# Editing a minibinder against Bacillus subtilis thioredoxin

The starting design was a helical minibinder of 67 residues that laid its second and third helices against a largely loop-built surface of thioredoxin from Bacillus subtilis. All structures and binding outcomes here were computed; none came from measurement.

Target sequence: AIVKATDQSFSAETSEGVVLADFWAPWCGPCKMIAPVLEELDQEMGDKLKIVKIDVDENQETAGKYGVMSIPTLLVLKDGEVVETSVGFKPKEALQELVNKHL

Starting design: GRRRELIERFRRIGRKFGRDRRFRIFRATFENLMNNDDLSEEEREDMLENELESFEEYMEEERRRRR

Predicted complex (target, then binder):
């Protein structure tokens, strides 16, 4: 499933299992190119992967907490802990590989 | 060339919106694209142009909403 998170919900939404967290903003062109890739991953990975999207313009505390300095930035979290960081645009295969390492 | 024109457009956007809190992340995003070796030069330039256009259009719309 793909879930929208906020500064108030991000910790809870990312606390269990393998989560791919997408830090994005409405003005970010490369972020919009990743959106269809995330839809494909969600369909293919089923219950093995939760995808969380968080808008950094609206949710500055979480971006600051995780040190997100540019977007897109994707984090893989396992049971609430960051295990991978992907900065910048990446193709589907690269993102899938990062997630698969921690399933 | 095209790269030079994109950098000049970035500078103009910076003069207009550089004090906005969003500009810091936008600048870092632009710089990361400039240095993305996984993309061809044409792909990089296309994505840079798209990002500049997207950011500028967004910021202009924000200004109109606040009038």
């Amino acid at each position: 499933a793909i879930v929208k998170a906020t500064d108030q919900s991000f910790s809870a939404e990312t606390s269990e299992g393998v989560v791919l967290a997408d830090f994005w903003a409405p003005w970010c062109g490369p972020c919009k190119m990743i959106a269809p890739v995330l839809e494909e991953l969600d369909q293919e990975m089923g219950d093995k992967l939760k995808i969380v999207k968080i808008d950094v313009d609206e949710n500055q505390e979480t971006a600051g907490k995780y040190g997100v300095m540019s977007i897109p930035t994707l984090l893989v979290l396992k049971d609430g802990e960051v295990v991978e960081t992907s900065v910048g645009f990446k193709p589907k295969e690269a993102l899938q590989e990062l997630v698969n390492k921690h399933l | 060339g095209r790269r030079r024109e994109l950098i000049e457009r970035f500078r103009r956007i910076g003069r207009k919106f550089g004090r906005d809190r969003r500009f810091r992340i936008f600048r870092a995003t632009f710089e990361n694209l400039m240095n993305n070796d996984d993309l061809s030069e044409e792909e990089r330039e296309d994505m840079l142009e798209n990002e500049l256009e997207s950011f500028e259009e967004y910021m202009e719309e924000e200004r109109r909403r606040r009038r």

The target's Trp27 lay among binder residues Ile25, Phe26, Glu51, Phe55 and Tyr58, while its Pro30 met the binder's Leu33, Met47 and Glu51. Polar contacts accompanied this packing: binder Arg21 and Arg22 engaged target Asp57, and binder Thr29 hydrogen-bonded to the backbone of target Ile71.

## Round 1: p.Glu51His

With p.Glu51His, in the binder's third helix, predicted affinity rose sharply. Like the glutamate, the histidine rested against target Trp27 and Pro30 and hydrogen-bonded to the backbone of Gly29. Nearby, binder Arg22 and Thr29 gained packing, while Met47 lost some and Ser54 gave up a hydrogen bond.

The unchanged partners at position 51 did not explain the gain. Plausibly, a flat, mostly neutral ring suited this nonpolar patch better than a carboxylate, which is costly to remove from water. This variant became the working design.

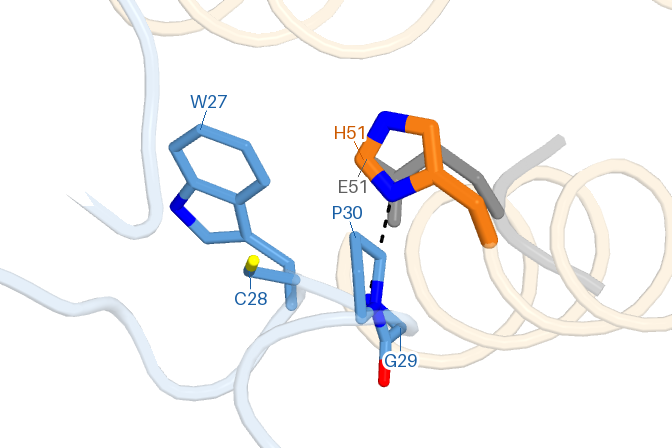
The p.Glu51His edit, with the old side chain in gray, the new one in orange, and target Trp27, Cys28, Gly29 and Pro30 in blue. Dashes in these pictures mark polar contacts in a single prediction; a bond that most other predictions lack is treated as absent in the text.

## Round 2: p.Arg22Thr

The second-helix edit p.Arg22Thr scored far below the working design. Arginine had lain along target Trp27 and Asp57, forming a salt bridge with the latter; threonine reached only Trp27. Binder Arg21 lost its own bridge to Asp57 too. A short, neutral side chain probably could not serve both the ring and the acid, and Arg22 stayed.

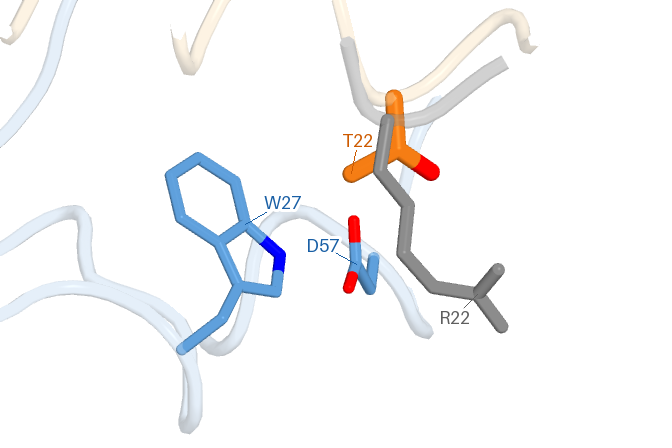
The p.Arg22Thr edit beside target Trp27 and Asp57.

## Round 3: p.Asn32Gln

Predicted affinity held about level after p.Asn32Gln in the second helix. Asparagine had only grazed target Ser70, Val87 and Gly88, and glutamine merely extended that faint contact to Phe89. A longer amide seemed to offer little, and the edit was not kept.

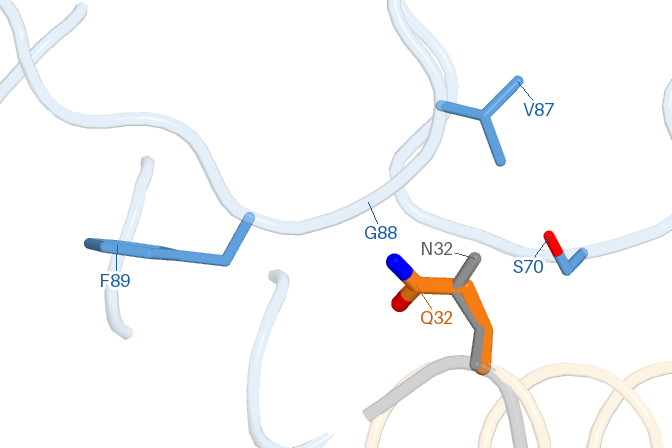
The p.Asn32Gln edit with target Ser70, Val87, Gly88 and Phe89.

## Round 4: p.Arg21Tyr

In the loop before the second helix, p.Arg21Tyr ranked about even with the working design. Arginine's salt bridge and backbone hydrogen bond to target Asp57 gave way to tyrosine resting on Gln60. Binder Asn32 and Ser54 picked up hydrogen bonds, so gains may have offset losses. Arg21 remained.

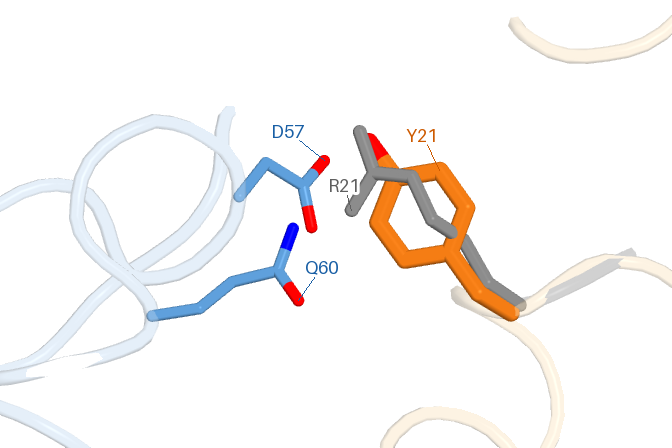
The p.Arg21Tyr edit near target Asp57 and Gln60.

## Round 5: p.Arg21Lys and p.Asp38Glu

When the loop edits p.Arg21Lys and p.Asp38Glu were made together, predicted affinity fell. Lysine only skimmed target Asp57 and Gln60, losing arginine's bonds to Asp57. Glutamate still touched target Lys90, but without aspartate's salt bridge. Preserving charge thus did not preserve the pairings. Neither edit could be blamed alone, and both were dropped.

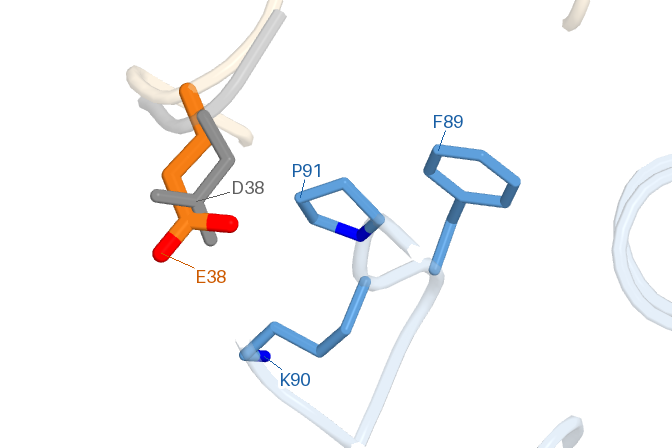
The p.Asp38Glu edit with target Phe89, Lys90 and Pro91.

## Round 6: p.His51Val

The third-helix edit p.His51Val ranked far lower than the working design. Valine kept contact with target Trp27 and Pro30 but could not supply histidine's hydrogen bond to Gly29. Binder Ile25 and Thr29 gained packing while Arg21 and Arg22 lost their salt bridges to target Asp57, suggesting a shifted fit. Nonpolar character alone was apparently insufficient, and His51 was retained.

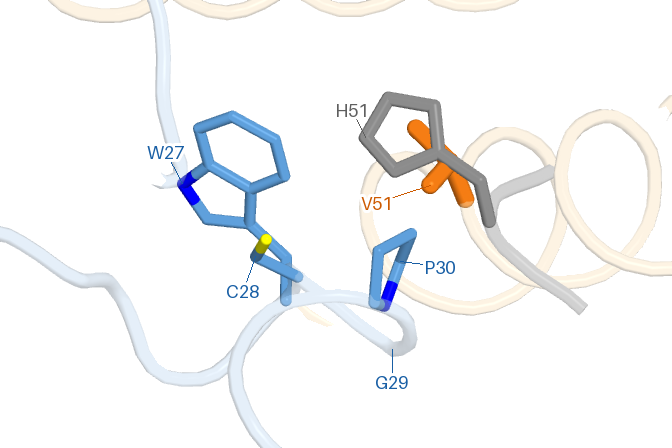
The p.His51Val edit against target Trp27, Cys28, Gly29 and Pro30.

## Round 7: p.Phe26Leu

After p.Phe26Leu in the second helix, predicted affinity decreased steeply. Both side chains touched target Trp27, but with leucine, binder Thr29 left target Pro30, and binder His51 and Ser54 lost hydrogen bonds to target Gly29 and Lys32, respectively. The larger aromatic ring may have held the surrounding interface in register. Phe26 stayed.

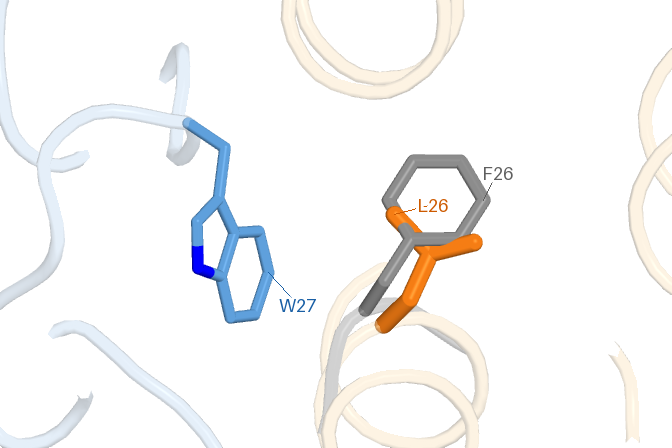
The p.Phe26Leu edit next to target Trp27.

## Round 8: p.Arg22Lys

The second-helix edit p.Arg22Lys left predicted affinity essentially unchanged. Lysine still lay along target Trp27 and Asp57, although the salt bridge was gone. Set beside the threonine result, this suggested that length, perhaps with positive charge, mattered more than the bridge itself. The working design kept arginine.

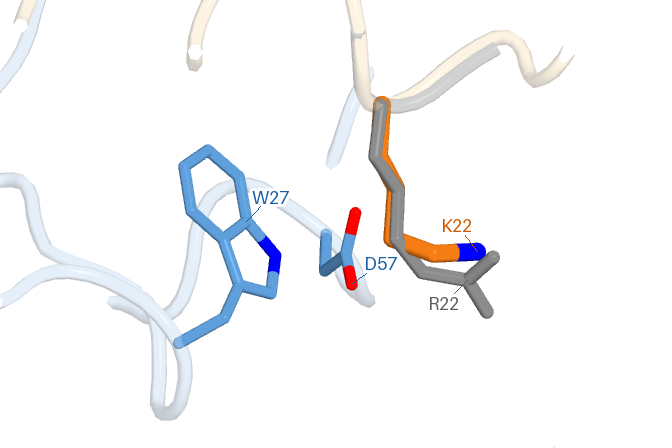
The p.Arg22Lys edit with target Trp27 and Asp57.

## Round 9: p.Arg27Lys and p.Asp38Glu

Together, p.Arg27Lys in the second helix and p.Asp38Glu in the following loop scored about the same as the working design. Binder position 27 had no lasting target contact with either residue. At position 38, the salt bridge to target Lys90 was exchanged for contact with Pro91. This hinted that p.Arg21Lys had driven the fall in round 5, though it was never tested alone. Neither edit was carried forward.

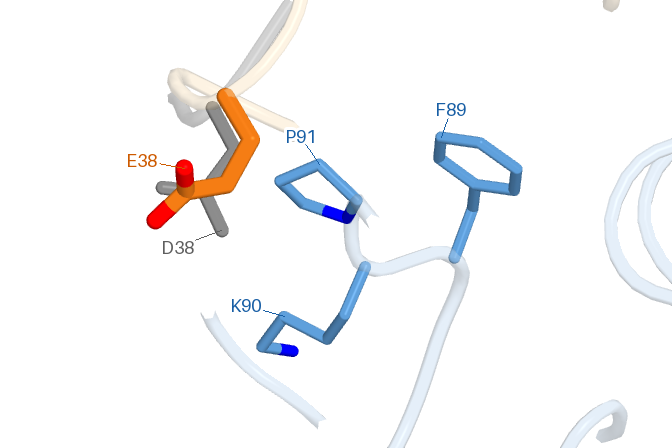
The p.Asp38Glu edit beside target Phe89, Lys90 and Pro91.

## Round 10: p.Asn32Asp

Predicted affinity increased slightly with p.Asn32Asp in the second helix. Where asparagine had brushed target Ser70, Val87 and Gly88, aspartate hydrogen-bonded to Ser70. Asparagine had made that bond in some designs, but a carboxylate may accept it more reliably from the serine. The edit joined the working design.

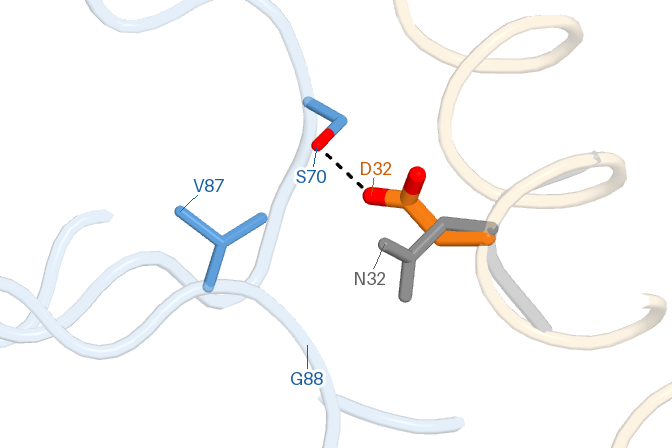
The p.Asn32Asp edit near target Ser70, Val87 and Gly88.

## Round 11: p.Glu53Asp

In the third helix, p.Glu53Asp made no appreciable difference to the ranking. Neither acid engaged the target consistently, which probably explained the indifference, although binder Met47 regained contact with target Pro30. Glu53 remained.

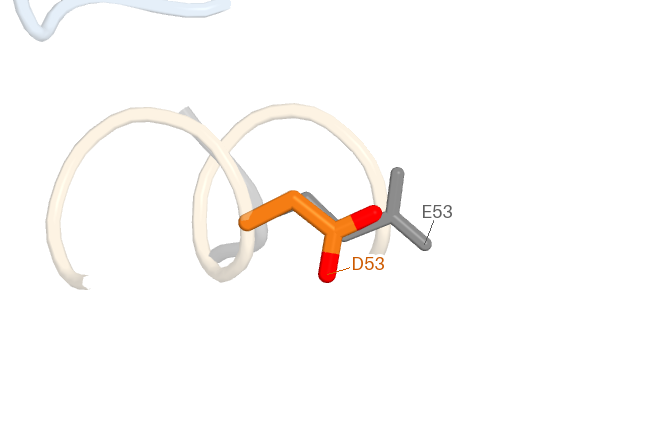
The p.Glu53Asp edit, with no target residue close enough to be drawn.

## Round 12: p.Asp38His

The loop edit p.Asp38His ranked slightly higher than the working design. By now the aspartate made only glancing contact with target Lys90, whereas histidine settled against both Lys90 and Pro91. Its ring likely offered a broader surface to their hydrocarbon portions. His38 was carried forward.

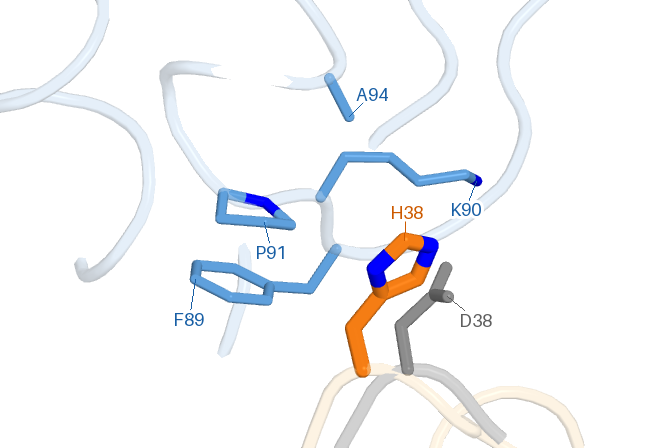
The p.Asp38His edit with target Phe89, Lys90, Pro91 and Ala94.

## Round 13: p.Asp32Gln and p.Glu53Asp

With p.Asp32Gln in the second helix and p.Glu53Asp in the third, predicted affinity fell slightly. Glutamine leaned on target Gly88 in place of aspartate's hydrogen bond to Ser70, while binder position 53 stayed out of the interface. Since p.Glu53Asp alone had been neutral, the loss of Asp32 was the likelier cause. Both edits were set aside.

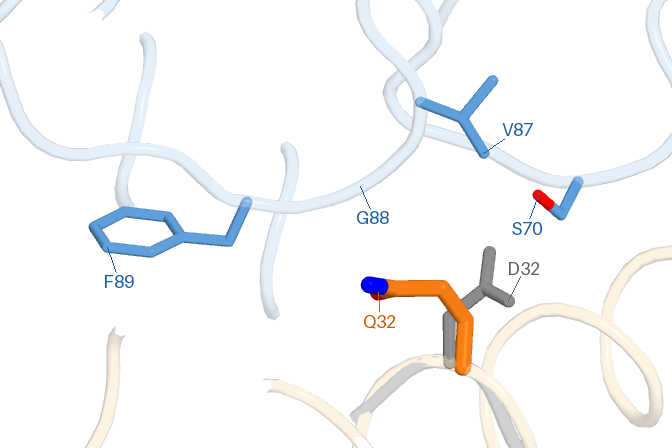
The p.Asp32Gln edit beside target Ser70, Val87, Gly88 and Phe89.

## Round 14: p.His51Gln and p.Tyr58Val

The third-helix pair p.His51Gln and p.Tyr58Val scored far below the working design. Glutamine kept target Trp27 but lost Pro30 and the hydrogen bond to Gly29. Tyrosine had covered target Pro26 and Trp27 and hydrogen-bonded to Asp57; valine scarcely reached Trp27. The salt bridges from binder Arg21 and Arg22 also disappeared, as in round 6. Removing either ring could have contributed, and neither edit was kept.

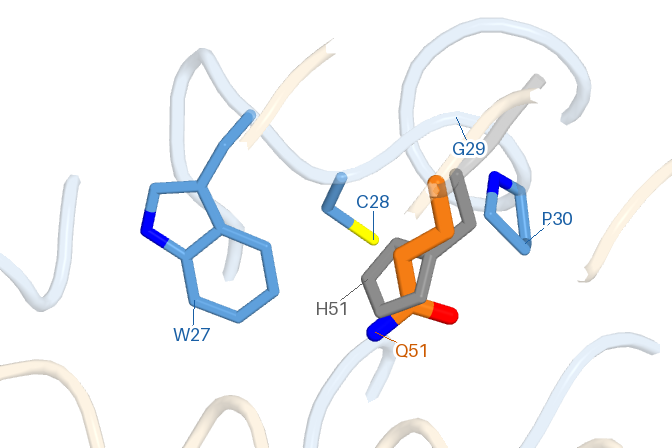
The p.His51Gln edit with target Trp27, Cys28, Gly29 and Pro30.

## Round 15: p.Glu45Leu

Predicted affinity stayed about the same with p.Glu45Leu in the third helix. Neither glutamate nor leucine held a contact with the target, so the added nonpolar surface presumably had nothing there to bury itself against. Glu45 stayed.

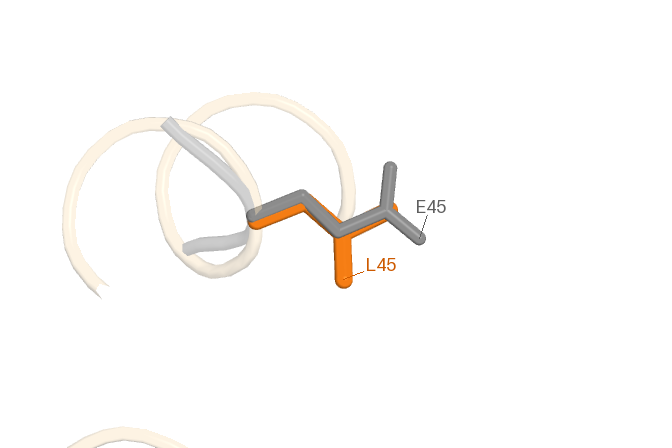
The p.Glu45Leu edit, with no target residue near enough to show.

## Round 16: p.Asn36Trp

After p.Asn36Trp, in the loop between the second and third helices, predicted affinity fell sharply. Asparagine had hydrogen-bonded to the backbone of target Phe89; tryptophan lay over Gly88 and Phe89 without that bond. Binder Thr29, His38 and Leu39 lost contacts with target Pro30, Lys90 and Phe89, respectively. The bulky ring probably unsettled a loop that the small amide had anchored. Asn36 was retained.

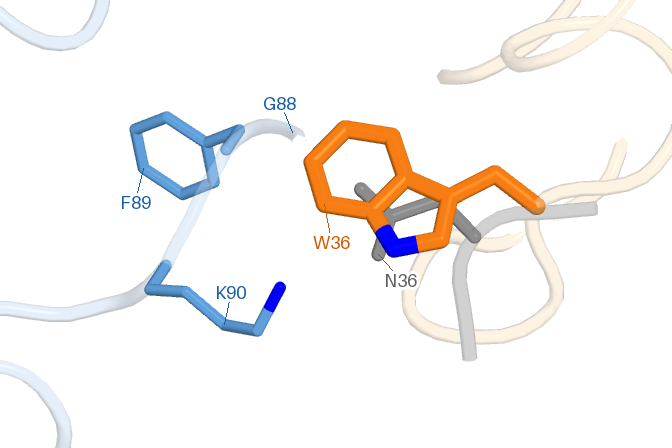
The p.Asn36Trp edit against target Gly88, Phe89 and Lys90.

## Round 17: p.Ser54Tyr

The third-helix edit p.Ser54Tyr ranked roughly level with the working design. Serine had touched target Trp27 and hydrogen-bonded to Lys32, while tyrosine spread across Trp27, Gly29 and Lys32 without the bond. Wider packing may simply have balanced the lost polar contact. Ser54 remained.

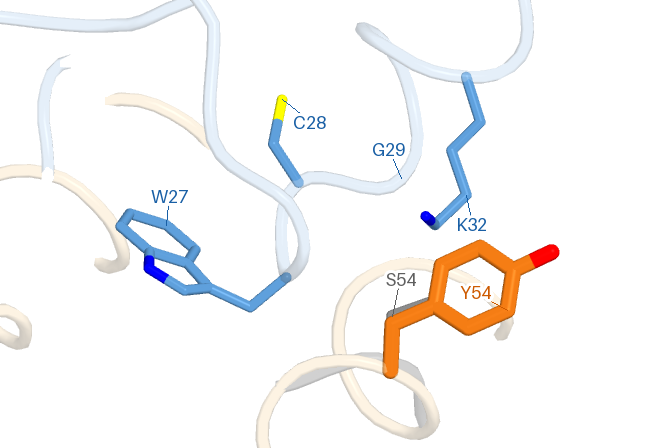
The p.Ser54Tyr edit near target Trp27, Cys28, Gly29 and Lys32.

## Round 18: p.Ile25Met and p.Asn50Phe

With p.Ile25Met in the second helix and p.Asn50Phe in the third, predicted affinity rose. Methionine kept isoleucine's contacts with target Trp27 and Ile71, and exchanged Ser70 for Val68 and Met69. Asparagine had hardly reached target Gly29, whereas phenylalanine covered Gly29, Lys32 and Met33. Both edits plausibly buried more nonpolar surface, but their contributions could not be separated. Both were kept.

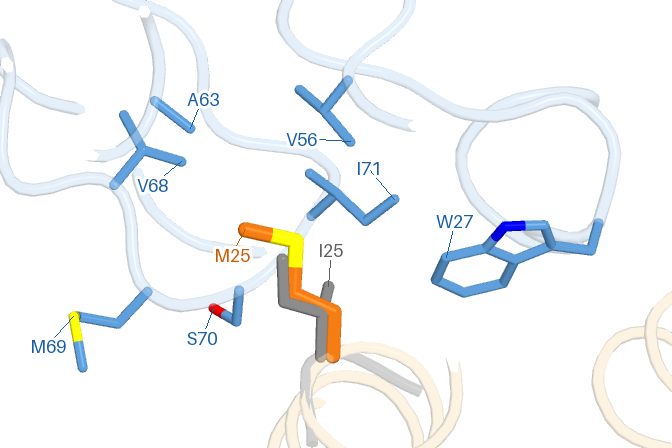
The p.Ile25Met edit among target residues including Trp27, Val68, Met69, Ser70 and Ile71.

## The final design

The best design came from round 18 and carried p.Ile25Met, p.Asn32Asp, p.Asp38His, p.Asn50Phe and p.Glu51His. It ranked far higher than the start, and its interface was predicted with confidence.

Final sequence: GRRRELIERFRRIGRKFGRDRRFRMFRATFEDLMNNDHLSEEEREDMLEFHLESFEEYMEEERRRRR

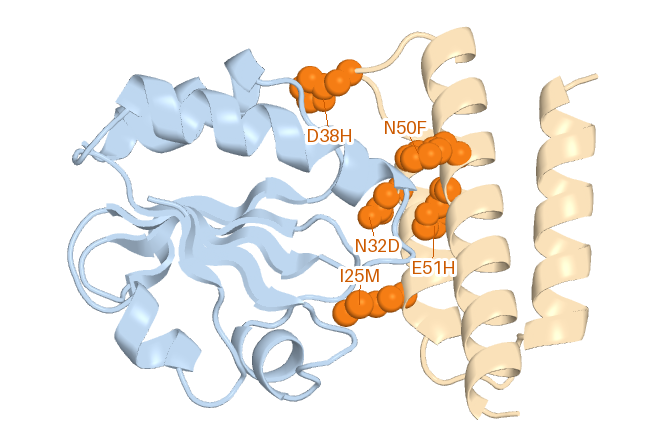
The whole final complex, with the target in pale blue, the binder in pale orange, and side chains that differ from the start as orange spheres.

## What this target wants from a binder

The predictions favored rings around target Trp27 and Pro30. Binder His51, combining a ring with a hydrogen bond to the target backbone, gave the largest gain, and binder position 26 strongly preferred phenylalanine to leucine. Binder Phe55 and Tyr58 completed the enclosure, though the former was never edited and the latter only in a pair. Binder Met25 and Phe50 were favored together, extending nonpolar contact toward target Met69 and Met33.

Around that core, the predictions favored a long, positive side chain at binder position 22, spanning target Trp27 and Asp57, with arginine or tyrosine acceptable at binder position 21. They preferred a small hydrogen-bonding asparagine to tryptophan at binder position 36, beside target Phe89. Smaller gains came from binder Asp32 facing target Ser70 and binder His38 against target Lys90 and Pro91.

The binder choices to avoid, by these predictions, were glutamate or valine at 51, threonine at 22, leucine at 26, tryptophan at 36, and removal of the rings at 51 and 58 together. Edits at binder positions 27, 45 and 53, outside the interface, brought no predicted benefit.